# Substitutions in a nanobody against holo-[acyl-carrier-protein] synthase

The target was holo-[acyl-carrier-protein] synthase from an Aerophobetes bacterium.

Target sequence: MMVKGVGIDIVEIDRVRNALQKWGDIFENKILTGEEISSKEKSSKGRVTFLAGRFAAKEAIFKSLGISIPYWQKLSILAGERGEPVVKFRKEILKESKVKNVKRILVSISHSKKYAVAQALVLG

Starting nanobody, numbered sequentially along the chain: QVQLQESGGGLVQAGGSLRLSCAASGGTIDDYSIGWFRQAPGKEREFVAASNWGNGKTYYADSVRGRFTISRDNAKNTVYLEMNSLKPEDTAVYYCAATEDVISRPSVRRLYDFWGQGTQVTVSS

Predicted starting complex, target first:
Amino acid sequence: MMVKGVGIDIVEIDRVRNALQKWGDIFENKILTGEEISSKEKSSKGRVTFLAGRFAAKEAIFKSLGISIPYWQKLSILAGERGEPVVKFRKEILKESKVKNVKRILVSISHSKKYAVAQALVLG
Amino acid sequence: QVQLQESGGGLVQAGGSLRLSCAASGGTIDDYSIGWFRQAPGKEREFVAASNWGNGKTYYADSVRGRFTISRDNAKNTVYLEMNSLKPEDTAVYYCAATEDVISRPSVRRLYDFWGQGTQVTVSS
């Protein structure tokens, strides 16, 4: 398997906090799928940190696929058995992807007090 | 909403072959990514093989690569797992699983939304 795409994104947690304070559930429901919202209750992270991580991860995935329009609701980032982020997505994403023959997508998410960062690797 | 029913399990001697079937109803298998998992007594359910509808790729656990083959028959709305050169270590309940999504890591059980009831495979030495 070869690396076919790479994406990275960094997000200020305060920007996410401010958006949540201003827009509340409207902002969260724009970024997270229903499946992600249902799984959020099992996370040890607070609401702001969870959302910032997922925002950064989705941006990193779109960059790694060369997709310029962020289809937030067509990606879900869930926790695997060890808590690692894993991705599932609607078939429409493959039509929009500039990367062909996608076999796997690996995602890593990290954060500090001020930032959330995510990296995506597309393998094919 | 798709329902899955496995069949084709049974008792077989080491070195033998079996073909498992995963029959789907309430949905067309063309619209799904399909995985096979297995669970041996006292162990966690583990990945065996998958067919990802979105990219047409097949995936195999290292322990079964070269011995097992996943395939689809759209006319019968059925996914098969052909198991050759069976070993006692292959003894387990085998489960079929499905999702409408493209899955990035087919070995991760959490990504599959629908599960069959399982079929027992027993490989004697």

All structures and outcomes here were computed, and no affinity was measured.

## Y59→E

Binder Y59, in CDR2, lay against target K103 and hydrogen-bonded to its backbone. With glutamate there, the variant performed on a par with the starting design, which remained the incumbent. E59 formed a salt bridge with target R104 in place of the K103 contacts, and binder W53 reached target L94. The gains and losses apparently balanced.

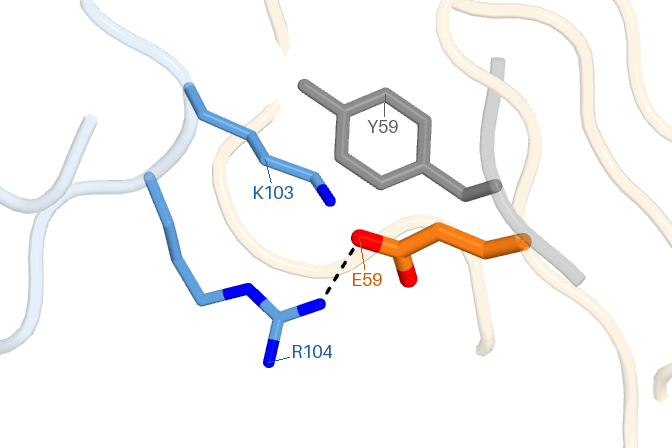
Y59→E near target K103 and R104, with the old side chain in gray, the new one in orange and target residues in blue. The close-ups each come from a single predicted structure, whose polar contacts are dashed; the text follows the consensus of the predictions, so the two can differ.

## S104→T

In CDR3, binder S104 hydrogen-bonded to the backbone of target V87 and touched V87 and I105. Threonine made no appreciable difference in silico and was not kept. T104 retained one hydrogen bond to V87 and gained contact with target F89 and R104, but lost the backbone-to-backbone bond. The extra methyl group may have added surface at the expense of strand pairing.

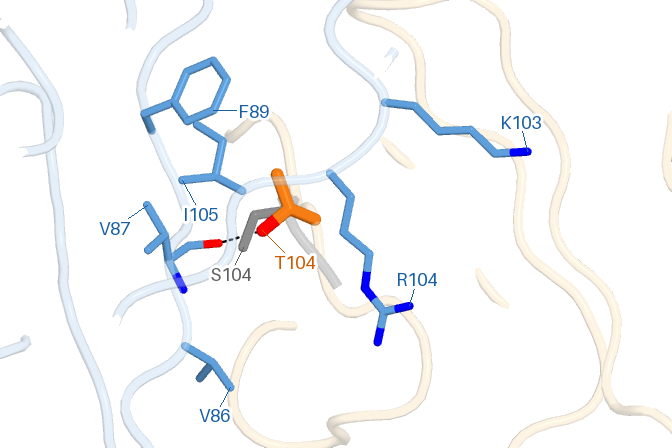
S104→T with target V86, V87, F89, K103, R104 and I105.

## E100→S

Binder E100, in CDR3, only grazed target R90. The serine variant outperformed the starting design in silico and became the incumbent.

S100 itself just brushed target K91, and the larger changes lay elsewhere. Binder W53 gained contact with target L94, binder I103 with target K88, and binder S104 a backbone hydrogen bond to target R104. Binder N55 and Y59 lost their hold on target V102 and K103. Removing a long, charged side chain that did little at the interface may have let the loop settle differently.

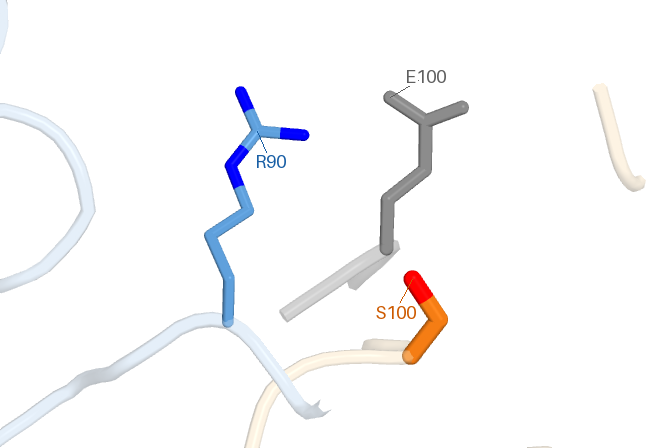
E100→S beside target R90.

## D101→N / L111→F

Both positions were in CDR3. Binder D101 rested against target K88 and F89, while L111 touched target V86 and K88 and made a backbone hydrogen bond to K88. This pair underperformed badly in silico and was dropped. No reliable binding mode emerged. Losing a negative charge beside a lysine could have been responsible, as could crowding by the phenyl ring, but the two were not separated.

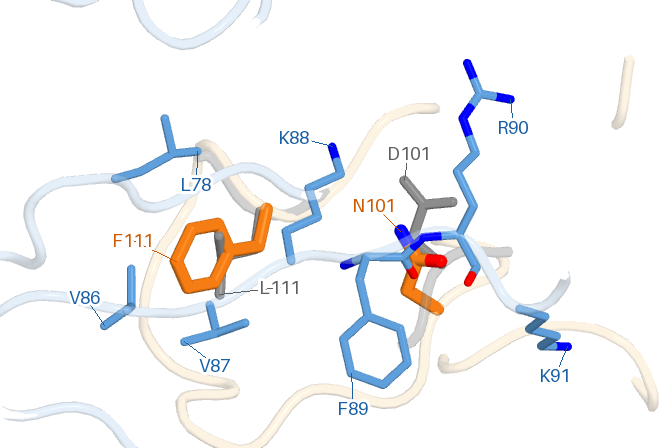
D101→N / L111→F overlaid on the earlier design's pose, with target L78, V86, V87, K88, F89, R90 and K91.

## N52→R

Binder N52, in CDR2, made only glancing contact with target K103. Arginine outperformed the incumbent in silico and was carried forward. R52 lay along K103 and hydrogen-bonded to its backbone. Arginine's length probably let it reach a backbone acceptor that asparagine could not, despite the lysine's like charge. Elsewhere, binder R110 exchanged a hydrogen bond to the backbone of target A79 for one to S39, and binder D101 came close to the similarly charged target E35.

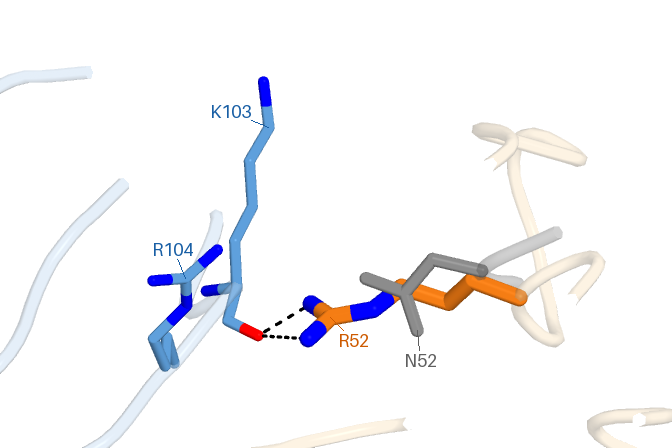
N52→R with target K103 and R104.

## D31→R / T99→I

Binder D31, in CDR1, made a backbone hydrogen bond to target K91, and T99, in CDR3, scarcely reached target K88. The variant fell far short of the incumbent in silico and was discarded. Its placement on the target was uncertain. An arginine near K91 could have been repelled, or isoleucine could have disturbed the base of CDR3.

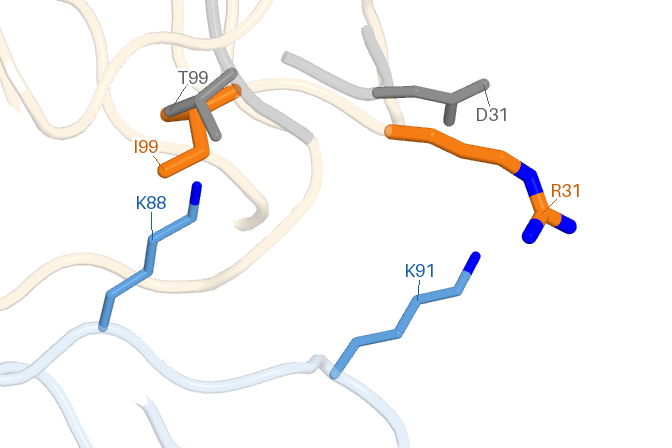
D31→R / T99→I with target K88 and K91.

## L111→N

In the incumbent, binder L111 nestled against target L78, V86 and K88, with a backbone hydrogen bond to K88. Asparagine caused a large drop in predicted performance, so leucine stayed. No dependable complex was modelled. Because this was a lone substitution, it pointed directly to position 111: a shorter, polar side chain probably could not replace leucine against this largely nonpolar patch.

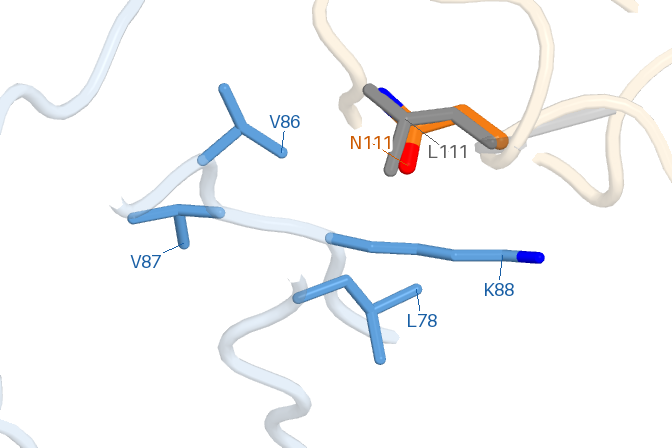
L111→N overlaid on the earlier design's pose, with target L78, V86, V87 and K88.

## V102→I

Binder V102, in CDR3, paired backbone to backbone with target F89 and touched F89 and K91. The isoleucine variant underperformed in silico and was set aside. I102 kept those interactions and added target L94, so its own contacts did not explain the result. Binder R110 lost its contacts with target S39, which may have contributed, although binder D101 also moved away from the like charge of target E35.

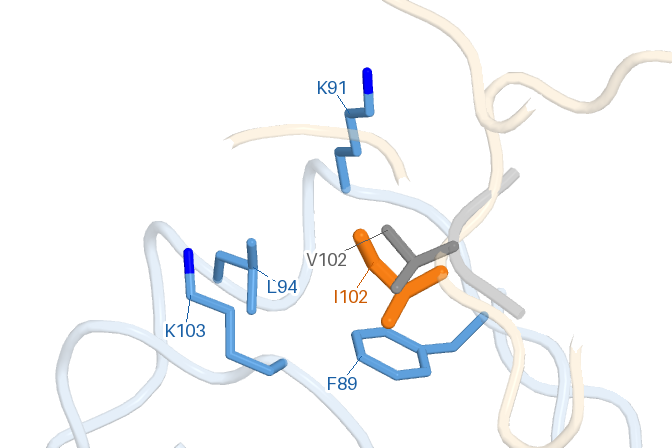
V102→I with target F89, K91, L94 and K103.

## T99→Y / R110→Y

Binder T99 had little contact with target K88. R110, also in CDR3, lay against and hydrogen-bonded to target S39, near the like charge of K42. With both tyrosines, the variant heavily underperformed the incumbent in silico and was not retained. It could not be placed with confidence. Either ring might have been hard to accommodate, and any relief of repulsion from K42 was evidently insufficient.

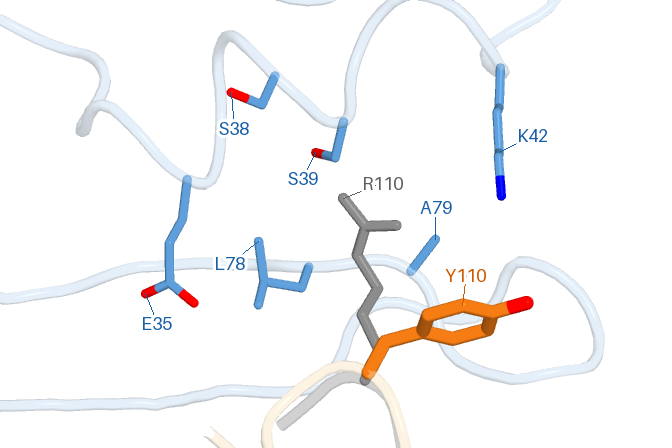
R110→Y overlaid on the earlier design's pose, with target E35, S38, S39, K42, L78 and A79.

## V102→L / S104→W

Binder V102 and S104 made backbone-to-backbone hydrogen bonds with target F89 and V87, respectively, and V102 also touched target K91. Predicted performance fell steeply, and the incumbent stood. The variant had no well-defined position on the target. Tryptophan may have been too large for a site where serine sat tight against the strand, though the leucine could not be ruled out.

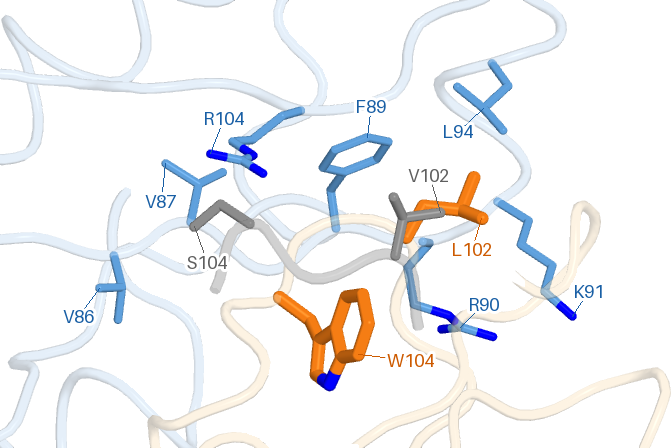
V102→L / S104→W overlaid on the earlier design's pose, with target V86, V87, F89, R90, K91, L94 and R104.

## Y59→F / V102→T

By this point binder Y59 had no persistent target contact, while V102 still lay against target F89 and K91. The combination underperformed by a wide margin in silico and was rejected. No trustworthy interface was predicted. A hydroxyl at position 102 may have been poorly suited to the surface beside F89, but the loss of the tyrosine's hydroxyl was not tested alone.

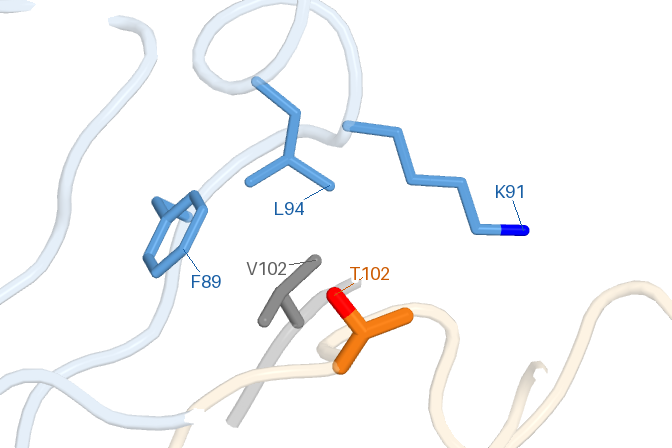
V102→T overlaid on the earlier design's pose, with target F89, K91 and L94.

## V102→F / R105→D

Binder V102 touched target F89 and K91. Binder R105, also in CDR3, formed a salt bridge with target E84 and rested on V86. Together, these substitutions outperformed the incumbent in silico, and the variant replaced it.

F102 kept the backbone bond to target F89 and contacted target F89, L94, V102 and I105. D105 formed a salt bridge with target R104. The ring plausibly filled a hydrophobic recess while the aspartate complemented a basic neighbor, but neither could be credited alone.

Binder K57 and Y59 also engaged target K103, and binder R109 formed a salt bridge with target E81. In exchange, the binder lost D101's salt bridge to target K88, R110's contact with S39 and L111's contact with L78.

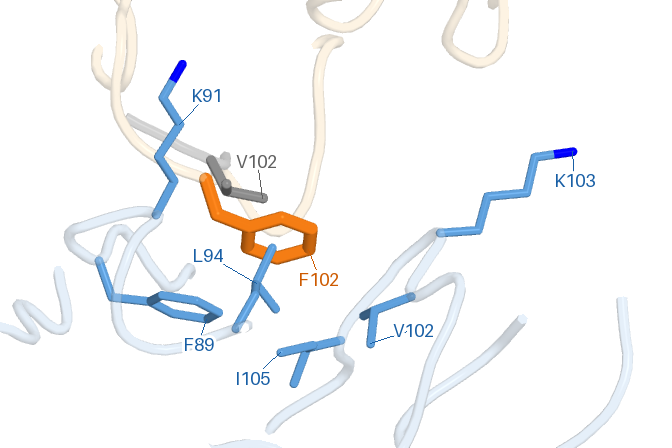
V102→F with target F89, K91, L94, V102, K103 and I105.

## D105→G

Binder D105 was paired with target R104 in a salt bridge. Glycine underperformed in silico, and aspartate was retained. G105 made no lasting target contact, and a new hydrogen bond from binder R52 to the backbone of target V102 did not compensate. This suggested that the salt bridge was useful, although glycine may also have loosened the loop.

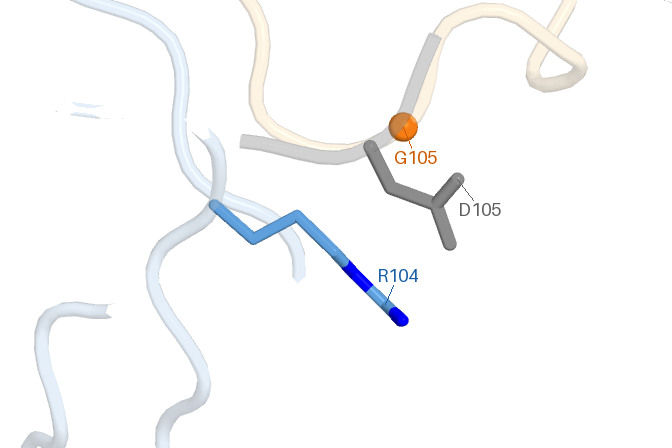
D105→G beside target R104.

## R110→Y / D113→F

Binder R110 now lay against target L78, still near K42, and D113, in CDR3, formed a salt bridge with target K88. The variant fared far worse than the incumbent in silico and was abandoned. Its binding mode was unresolved. Removing K88's acidic partner was one plausible cause. R110→Y had now appeared in two sharply underperforming variants, making it suspect too, though it was never isolated.

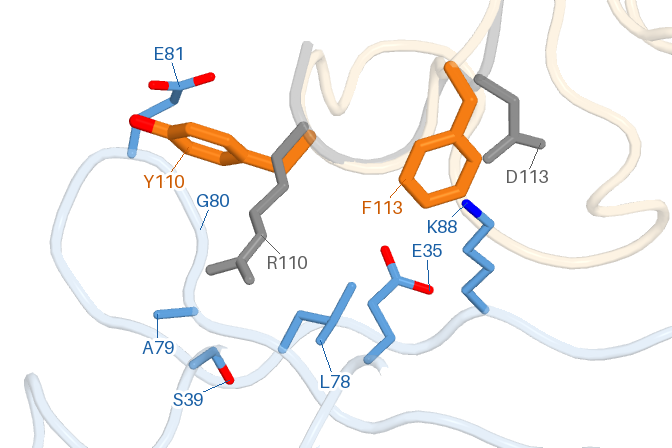
R110→Y / D113→F overlaid on the earlier design's pose, with target E35, S39, L78, A79, G80, E81 and K88.

## S100→I / S107→G

In CDR3, binder S100 skimmed target K91, and S107 had no consistent target contact. The variant ran level with the incumbent in silico and was not adopted. I100 still only brushed K91, G107 came marginally into contact with target E81, and binder K57 gained contact with target N101. Both substituted positions seemed peripheral to the interface.

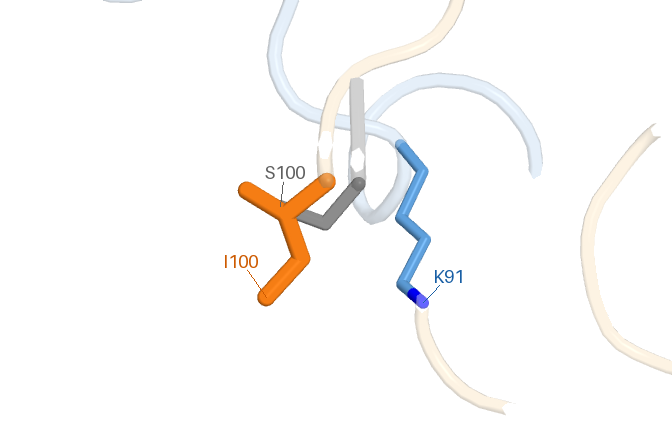
S100→I beside target K91.

## The final design

The best design carried N52→R / E100→S / V102→F / R105→D. It far outperformed the starting nanobody in silico, with a confidently predicted interface.

Final sequence: QVQLQESGGGLVQAGGSLRLSCAASGGTIDDYSIGWFRQAPGKEREFVAASRWGNGKTYYADSVRGRFTISRDNAKNTVYLEMNSLKPEDTAVYYCAATSDFISDPSVRRLYDFWGQGTQVTVSS

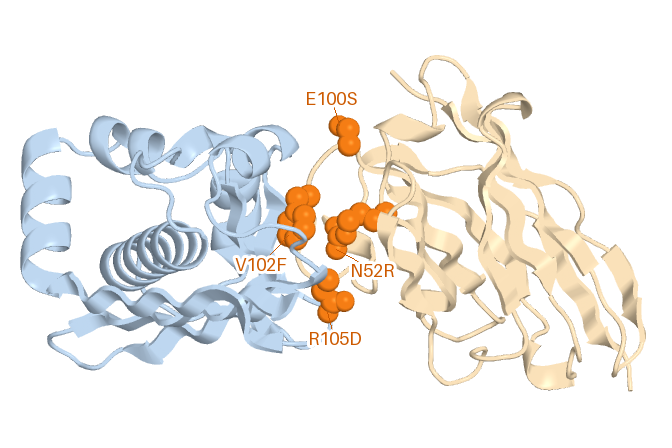
The whole final complex, with the target in pale blue, the binder in pale orange and side chains that differ from the start as orange spheres.

## What the target wanted from a binder

The predictions favored a CDR3 laid along the target's V86–F89 strand, with backbone hydrogen bonds from binder positions 102, 104 and 111. Position 104 suited a small residue, serine or threonine, and position 111 suited leucine against target V86 and K88. At 102, phenylalanine, introduced together with D105, reached the hydrophobic cluster of target F89, L94, V102 and I105. Extra bulk was no guarantee, since isoleucine underperformed valine.

Around this core, the favored design matched charges: binder D101 with target R90, D105 with R104, D113 with K88, and R109 with E81. In CDR2, the long R52 side chain reached the backbone of target K103, while W53 covered target K91 and L94. Position 100 did better with serine than with glutamate.

The clearest substitutions to avoid were asparagine at 111 and, less severely, glycine at 105 and isoleucine at 102. Evidence from paired substitutions alone also argued for caution with removing the acids at 31, 101 or 113, enlarging 99, 104 or 111, and placing leucine or threonine at 102 or tyrosine at 110.